Target, a glycosyltransferase from Anaerococcus obesiensis (possibly a single domain): MFIYPSYYPEGVPRSVLQALASGRPVITFNTPGCKETVKNGVNGFVVEKKDIKALAEKMIWMIEHPKETENMAQESRKFAEDNFDVFKINENIINRLK

Starting binder, a 66-residue minibinder: SREREALRRLAREILEELIEEHLEAQEEIERQLPPGSPEFLAEMERAQAAFQNRVDLVTELYRAAN

A model of the two together, with the target as the first chain:
Amino acid sequence: MFIYPSYYPEGVPRSVLQALASGRPVITFNTPGCKETVKNGVNGFVVEKKDIKALAEKMIWMIEHPKETENMAQESRKFAEDNFDVFKINENIINRLK
Amino acid sequence: SREREALRRLAREILEELIEEHLEAQEEIERQLPPGSPEFLAEMERAQAAFQNRVDLVTELYRAAN
């Protein structure tokens, strides 16, 4: 899983894009840019800004539910392929980081 | 089991503390550096990587205990 608890309005960070392309479920805050990368309950979770307890609860849920988390990982990969064509250009960079 | 529930509570408490520390680190970076500057982005990336490494460790340890 990839946990991105940012609340600053910067658009989609490269690290979040790389996590999606690598098939990692994402948990993020309900912030512009970041929330667009997560469909709640599909490829990860969106929690309210600075809700530490909710974030930790979703992290524990993912740890305890490996099959559902694997399905979410596949949805993250699909999300990246369907919505971020720039990922095609950056996949060479991501593969070299693996 | 009571042991499993105690381990879950401990793991949740550790994760909450890691999140709180990370949010505090972000606020400190925001106070020290102009948002969106190269230095701001570099420090945010460093903080994010350190946070994610600690999360991955807790995840591994919790799964190994189960």

The site combined a helical face of the target, running from Ile52 through Met59, Ile60 and Ile63 to Glu64, with the strand and loop from Met1 to Tyr8. Two binder helices lay across it. All structures and binding effects described here came from computation, not measurement. Each design was built on the incumbent, the best sequence up to that point, and compared with it. Every replacement was in the binder.

## Design 1: positions 8 and 11

Together, p.Arg8Tyr and p.Ala11Gly were predicted to be a setback. Binder Arg8 had rested on target Ile60 and formed a salt bridge with target Glu64. Tyrosine kept only the Ile60 contact, while Gly11, like alanine, grazed that residue. Losing the charge pair may have hurt, as may glycine's tendency to destabilize a helix. The starting binder remained the incumbent.

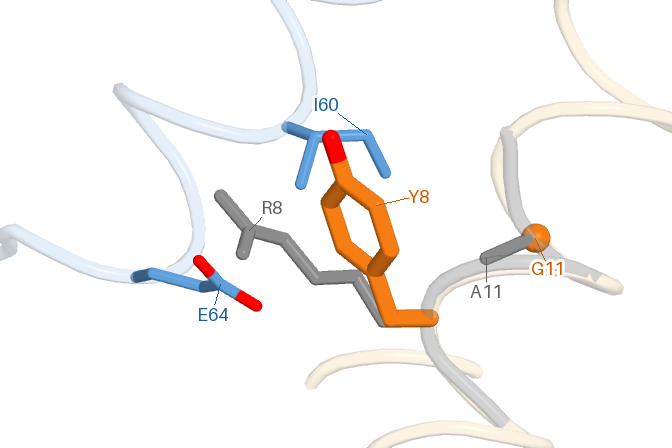
p.Arg8Tyr and p.Ala11Gly near target Ile60 and Glu64, with old side chains gray, new ones orange and target residues blue. Throughout, dashed lines are the polar contacts of just the one model drawn; the text counts only contacts that most of the models share.

## Design 2: positions 15, 23 and 56

In the binder, p.Leu15Tyr, p.Leu23Phe and p.Asp56Phe weakened predicted binding. Both helix 1 aromatics widened their reach, Tyr15 adding target Ile63 and Phe23 adding target Pro5. However, Phe56 found nothing to replace aspartate's salt bridge with target Arg24, and binder Glu27 lost its pairing with target Lys50. The polar losses may have outweighed the extra packing, and the set was dropped.

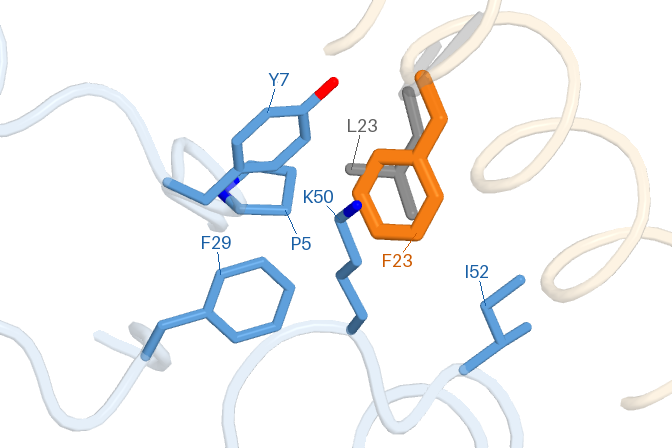
p.Leu23Phe among target Pro5, Tyr7, Phe29, Lys50 and Ile52.

## Design 3: positions 8, 62 and 63

For p.Arg8Asp, p.Tyr62Ala and p.Arg63Phe, the computed call was weaker binding than the incumbent's. Aspartate put a negative charge beside target Glu64, where arginine had offered a positive one. Ala62 still touched target Ile63 but gave up tyrosine's hydrogen bond to Glu64, and Phe63 simply inherited arginine's contact with Ile63. Leaving the target glutamate with a repelling neighbor in place of its partners was a plausible cause.

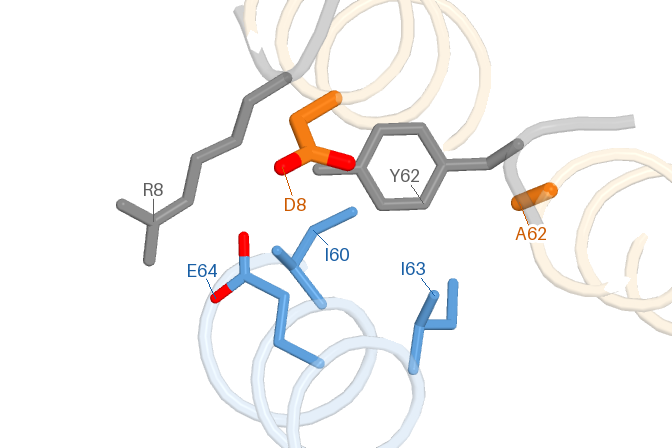
p.Arg8Asp and p.Tyr62Ala beside target Ile60, Ile63 and Glu64.

## Design 4: positions 16 and 33

The modelled effect of p.Glu16Val with p.Leu33Phe was a probable wash. Valine retained glutamate's packing against target Ile52 but no longer reached target Lys53, suggesting that this contact was dispensable. Loop position 33 made no lasting target contact with either side chain. The incumbent stayed.

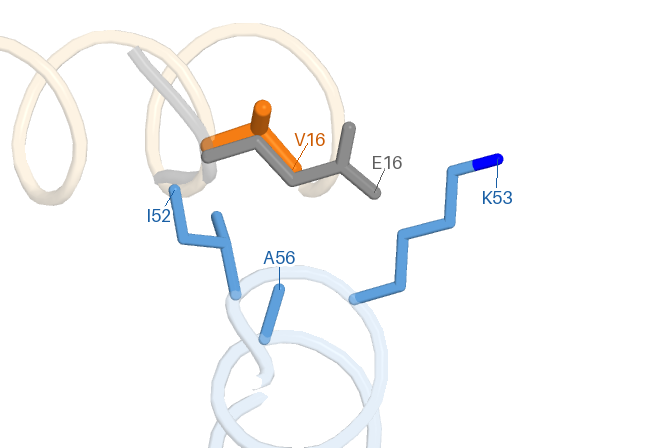
p.Glu16Val near target Ile52, Lys53 and Ala56.

## Design 5: positions 19, 44 and 59

When p.Ile19Val, p.Met44Leu and p.Thr59Tyr were evaluated, the prediction was unfavorable. Valine, one carbon shorter than isoleucine, kept target Ile52 and Leu55 but lost Ala56. Leu44 only brushed target Tyr8, against which methionine had packed, and binder Phe40 also left that ring, although binder Leu41 moved in. Tyr59 gained no partner beyond target Ile63. A looser hydrophobic fit may have been responsible.

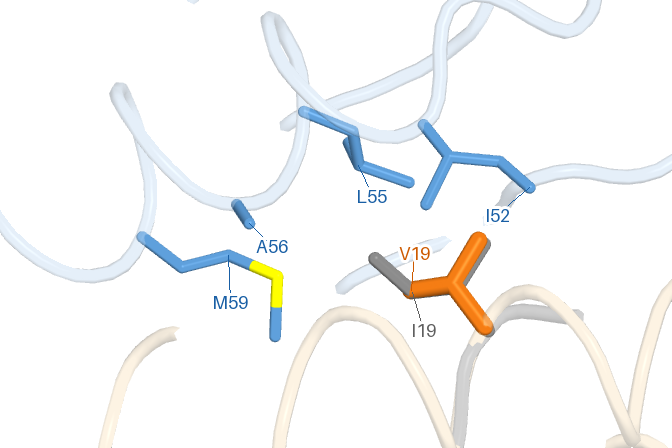
p.Ile19Val facing target Ile52, Leu55, Ala56 and Met59.

## Design 6: positions 22 and 36

Combining p.His22Pro with p.Gly36Asn was likely a setback, according to the prediction. Asn36, in the binder's loop, gained a hydrogen bond to target Glu10, and Pro22 still met target Pro5. Binder Gln26 switched its hydrogen bond from the Pro5 backbone to target Ser6. Proline lacks the amide hydrogen that a helix needs, so strain in helix 1 may have outweighed the new loop contact.

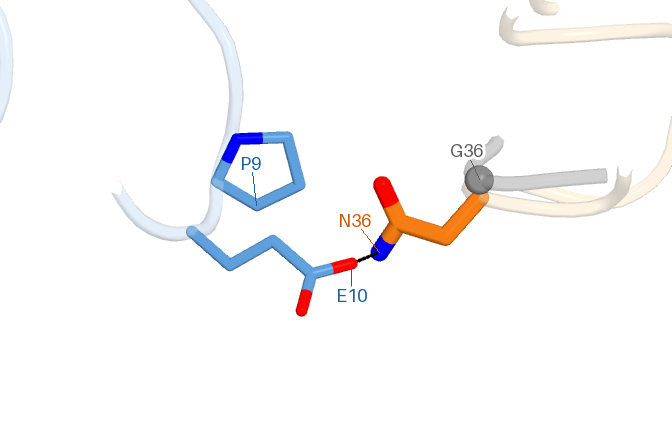
p.Gly36Asn next to target Pro9 and Glu10.

## Design 7: positions 4, 15 and 30

Introducing p.Arg4Met, p.Leu15Phe and p.Glu30Ser strengthened predicted binding. Phe15 kept leucine's contacts with target Met59 and Ile60 and extended to Ile63, a flat ring covering more of this nonpolar patch. Glu30 had only skimmed target Tyr7, whereas the small Ser30 packed against target Tyr8 and hydrogen-bonded to it. Binder Arg12 also settled onto target Ile60, while position 4 stayed outside the interface.

The gain could not be assigned to one replacement, particularly since Tyr15 had reached the same patch in an unsuccessful combination. All three were carried forward in the new incumbent.

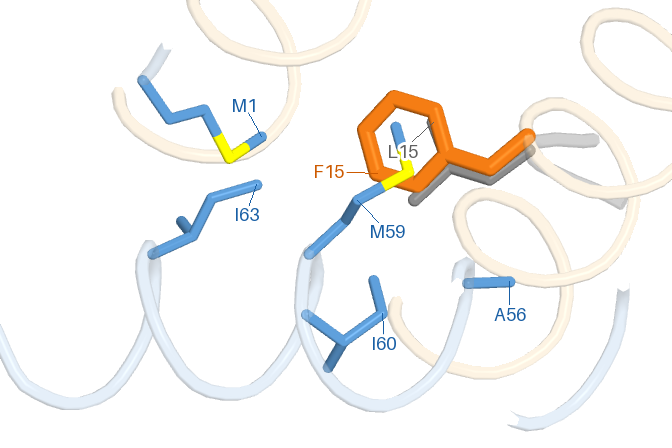
p.Leu15Phe against target Met1, Ala56, Met59, Ile60 and Ile63.

## Design 8: positions 12, 15 and 16

With p.Arg12Lys, p.Phe15Val and p.Glu16Thr, computed binding fell below the incumbent's. Val15 touched target Ala56 and Met59 but no longer reached Ile60 or Ile63. Thr16 lost the salt bridge that glutamate had made with target Lys53 in the incumbent, although Lys12 formed one with target Glu57. Since Val16 had been tolerated, uncovering the hydrophobic patch at position 15 seemed the likelier cost.

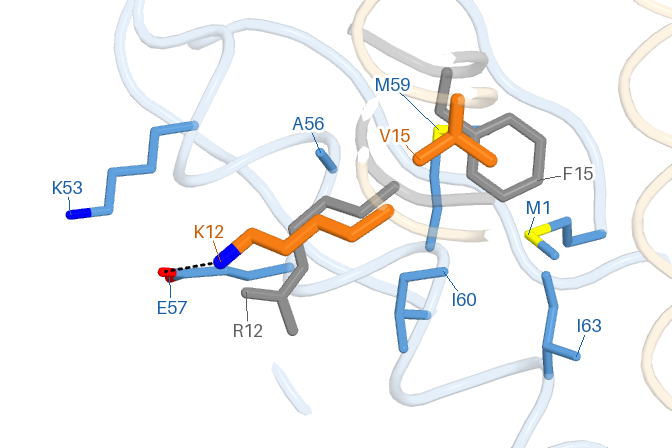
p.Phe15Val and p.Arg12Lys along the target surface that includes Glu57, Met59, Ile60 and Ile63.

## Design 9: positions 27 and 66

Against this target, p.Glu27Asp with p.Asn66Gln was modelled as a probable improvement. Glu27 had formed a salt bridge with target Lys50. Aspartate, carrying the same charge on a shorter arm, instead hydrogen-bonded to target Tyr7 and Tyr8. The terminal Gln66 merely grazed target Glu64, much as asparagine had grazed Ile63. Better anchoring of the tyrosine loop was thus the more plausible explanation, though it was not tested alone. Both replacements joined the incumbent.

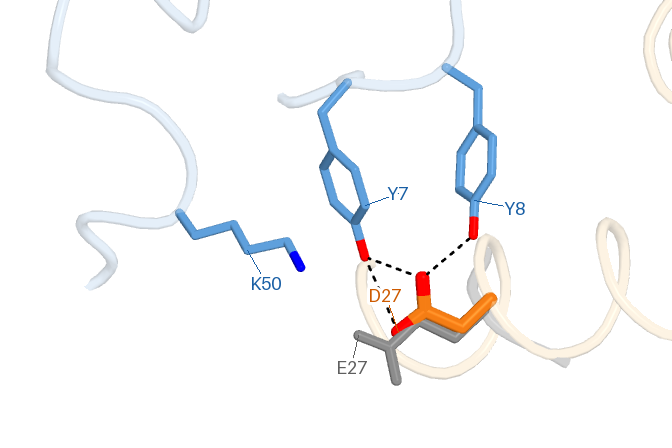
p.Glu27Asp with target Tyr7, Tyr8 and Lys50.

## Design 10: positions 8, 11 and 55

The predicted verdict on p.Arg8Trp, p.Ala11Ile and p.Val55Met was strongly unfavorable. Despite its size, Trp8 made only glancing contact with target Ile60 and Glu64, and the salt bridge disappeared. Ile11 had no lasting target contact, and Met55 met target Met59 as valine had. Losing arginine again accompanied a decline, but the contacts did not explain why this one was so large.

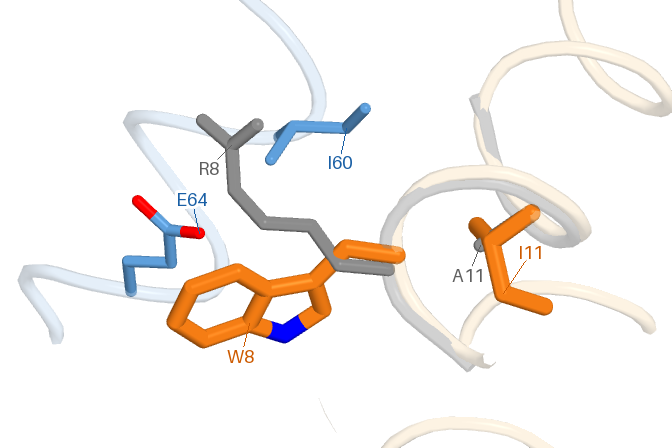
p.Arg8Trp and p.Ala11Ile near target Ile60 and Glu64.

## Design 11: positions 11, 23 and 41

As a set, p.Ala11Leu, p.Leu23Tyr and p.Leu41Phe were predicted to be a step backward. Leu11 gained packing on target Ile60, and position 41 stayed at the fringe near target Glu10. Tyr23 kept target Phe29 and Ile52 but lost leucine's contacts with Lys50 and Tyr7, including a backbone hydrogen bond to the latter. Binder Asp27 also lost its bond to target Tyr8. The ring may have been too bulky beside this loop.

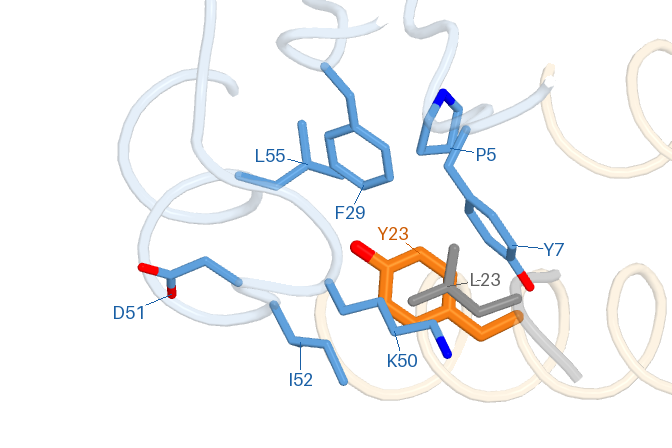
p.Leu23Tyr among target residues including Tyr7, Phe29, Lys50 and Ile52.

## Design 12: positions 12 and 48

In the binder, p.Arg12Tyr and p.Gln48Asn left predicted binding about as it was. Tyr12 spread from target Ile60 onto Ala56 and Glu57. Asn48, a shorter amide, preserved glutamine's hydrogen bond to the target Ile3 backbone and its packing on Tyr4. Binder Glu45 gained hydrogen bonds to the backbone of target Arg14 and Ser15, while binder Met44 left target Tyr8. Neither replacement was kept.

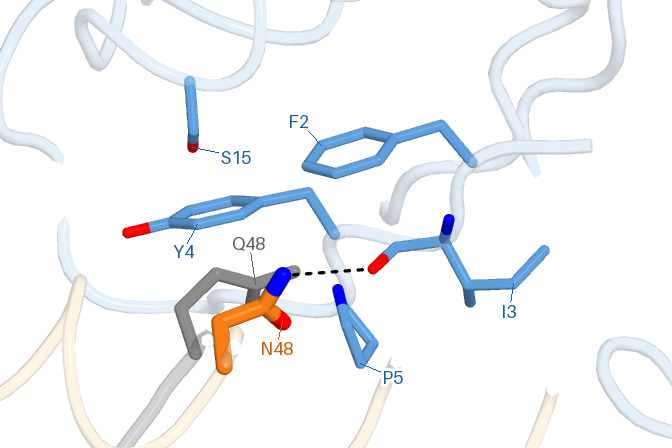
p.Gln48Asn beside target Phe2, Ile3, Tyr4, Pro5 and Ser15.

## Design 13: positions 20 and 48

For p.Glu20Arg with p.Gln48Asn, the computed call was essentially unchanged binding. Asn48 again reproduced glutamine's contacts. Arg20 leaned on target Ile52 as glutamate had, despite the reversed charge, which suggested that this contact relied on the side chain's carbon stem. The incumbent stood.

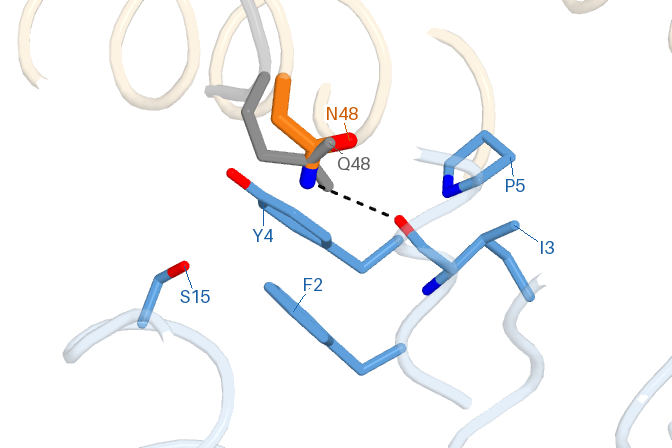
p.Gln48Asn near the target strand Phe2 to Tyr4, with Pro5 and Ser15.

## Design 14: positions 30, 44 and 55

Modelling marked p.Ser30Met, p.Met44Phe and p.Val55Gln as a probable impairment. Met30 still packed on target Tyr8, but Phe44 moved from that ring to target Tyr4, and binder Phe40 lost Tyr8 as well. Gln55 added target Ile3 to valine's contact with Met59, placing a polar amide between nonpolar side chains. Either that mismatch or the reduced cover on Tyr8 could have been costly.

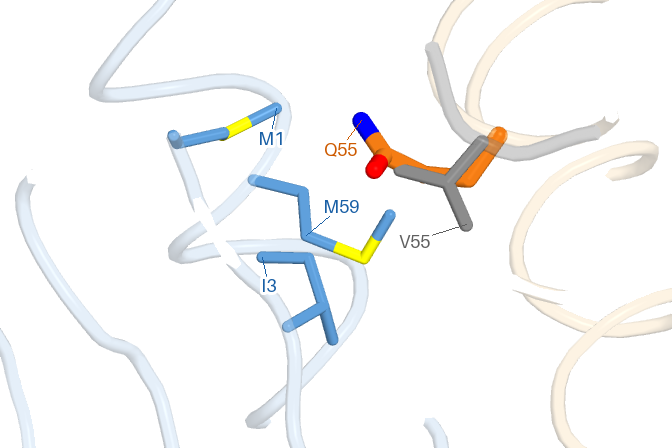
p.Val55Gln with target Met1, Ile3 and Met59.

## Design 15: positions 44, 51 and 55

Evaluation of p.Met44Leu, p.Phe51Lys and p.Val55Thr returned an unfavorable prediction. Phe51 had packed against target Ile3 and Pro5, whereas lysine held no stable target contact. Thr55 kept target Met59 but brought a hydroxyl to it, and Leu44 gave up target Tyr8. Exchanging a well-seated ring for a charged chain was the clearest suspect, although it was not isolated.

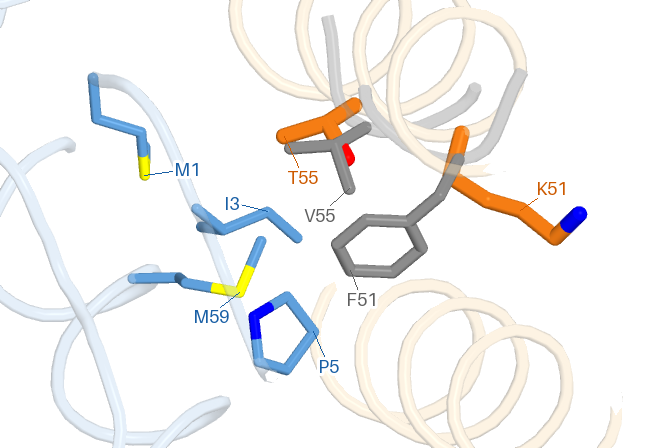
p.Val55Thr and p.Phe51Lys facing target Met1, Ile3, Pro5 and Met59.

## Design 16: positions 19 and 59

The pair p.Ile19Lys and p.Thr59Ala was likely a setback, by computation. Lys19 hydrogen-bonded to the target Ile52 backbone and kept Leu55, but lost isoleucine's packing on Ile52 and Ala56. Binder Glu16 and Glu20 also came away from Ile52, and Ala59 no longer reached target Met1. A hydrogen bond was probably poor compensation for putting a charge against this greasy surface.

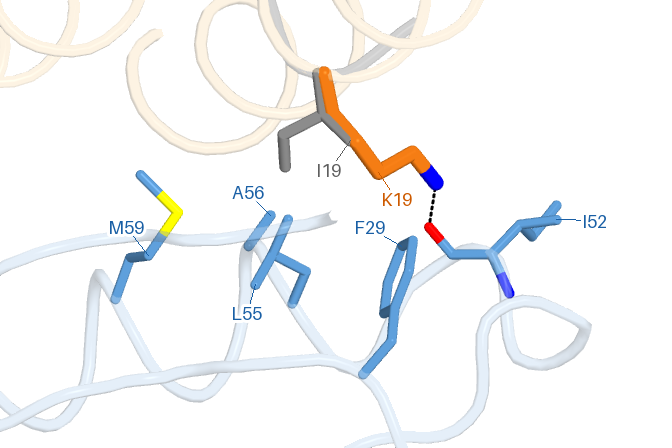
p.Ile19Lys among target Phe29, Ile52, Leu55, Ala56 and Met59.

## Design 17: positions 12, 20 and 48

Introducing p.Arg12Val, p.Glu20Trp and p.Gln48Met left expected binding roughly level. Val12 and Trp20 kept their predecessors' contacts with target Ile60 and Ile52, respectively. Met48 gave up the hydrogen bond to the target Ile3 backbone but packed on Phe2 and Pro13 as well as Tyr4. Nonpolar contact may have made up for the lost bond. The incumbent was retained.

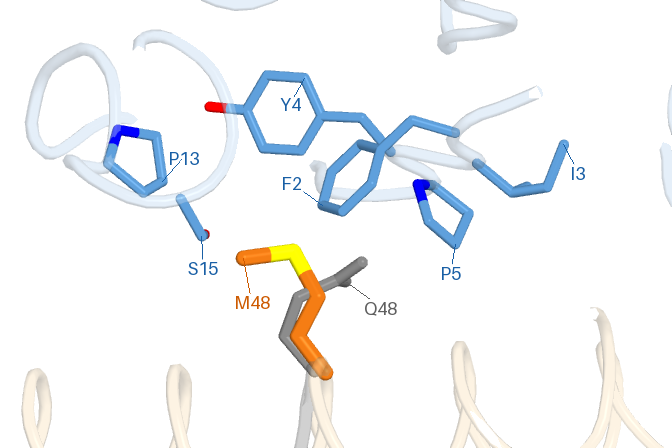
p.Gln48Met near target residues including Phe2, Ile3, Tyr4 and Pro13.

## Design 18: positions 5 and 40

With p.Glu5Arg and p.Phe40Trp, the computed call was little different from the incumbent's. Position 5 remained clear of the target. Trp40 packed on target Tyr8 as phenylalanine had, while binder Met44 lost that contact. Either aromatic apparently served, and neither replacement was adopted.

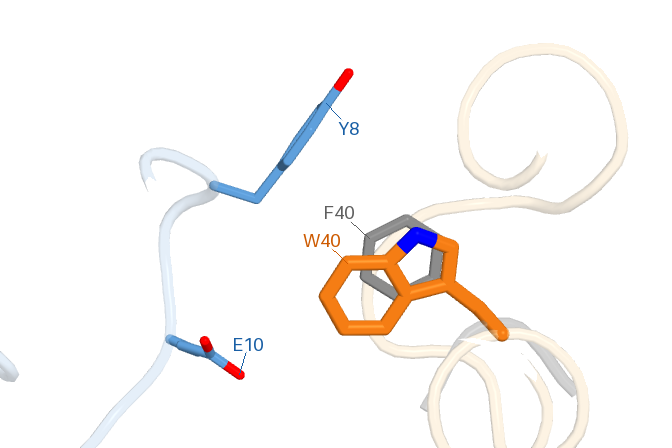
p.Phe40Trp beside target Tyr8 and Glu10.

## Design 19: positions 12 and 60

The predicted effect of p.Arg12Tyr with p.Glu60Arg was a probable wash. Tyr12 again added target Ala56 and Glu57 to its contact with Ile60, binder position 60 stayed off the interface, and binder Met44 left target Tyr8. Broader contact at position 12 once more brought no net benefit, so the incumbent remained.

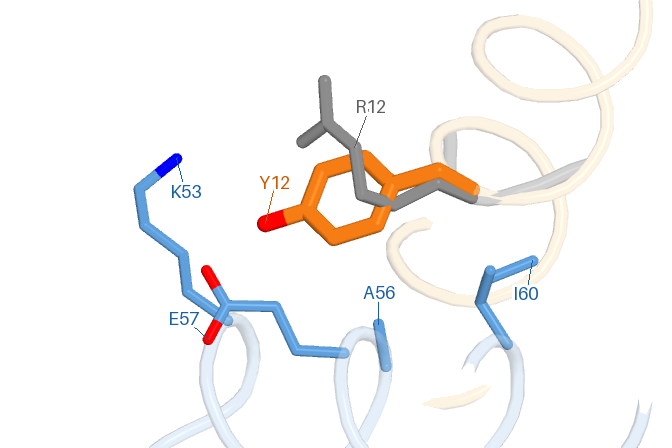
p.Arg12Tyr over target Lys53, Ala56, Glu57 and Ile60.

## The final binder

Design 9 was the best overall, carrying p.Arg4Met, p.Leu15Phe, p.Glu27Asp, p.Glu30Ser and p.Asn66Gln. It was predicted to bind better than the starting binder, with a confidently modelled interface.

Final sequence: SREMEALRRLAREIFEELIEEHLEAQDEISRQLPPGSPEFLAEMERAQAAFQNRVDLVTELYRAAQ

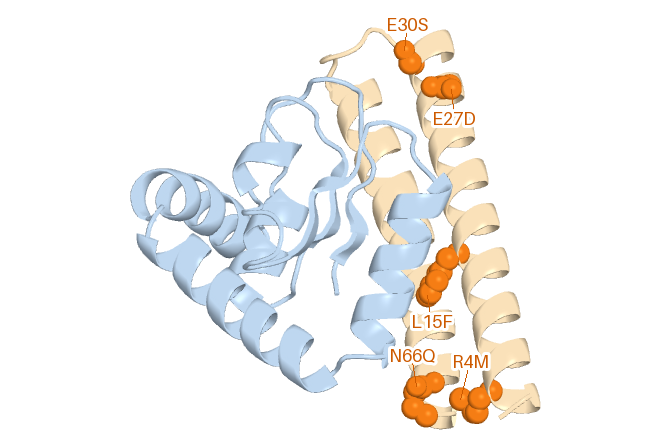
The whole final complex, with the target pale blue, the binder pale orange and side chains that differ from the start as orange spheres.

## What the target wanted

The predictions favored hydrophobic side chains fitted to the target's nonpolar surfaces: binder Phe15 across Met59, Ile60 and Ile63, binder Ile19 against Ile52, Leu55 and Ala56, binder Leu23 beside Tyr7 and Phe29, binder Phe51 on Ile3 and Pro5, and binder Val55 on Met59.

Around these, they favored matched polar partners: binder Arg8 and Tyr62 for target Glu64, binder Asp56 for target Arg24, and short Asp27 and Ser30 at the target's tyrosine loop, with an aromatic at binder position 40 covering Tyr8. Binder Gln26, Gln48 and Gln52 hydrogen-bonded to the target backbone, though position 48 also accepted asparagine or methionine. Binder positions 12 and 20 tolerated varied chemistry without predicted gain.

Because replacements came in groups, the warnings were inferences. The predictions argued against removing Arg8, shrinking positions 15 or 19, placing an aromatic at 23, putting polar or charged groups at 19, 51 or 55, and introducing proline or glycine into helix 1.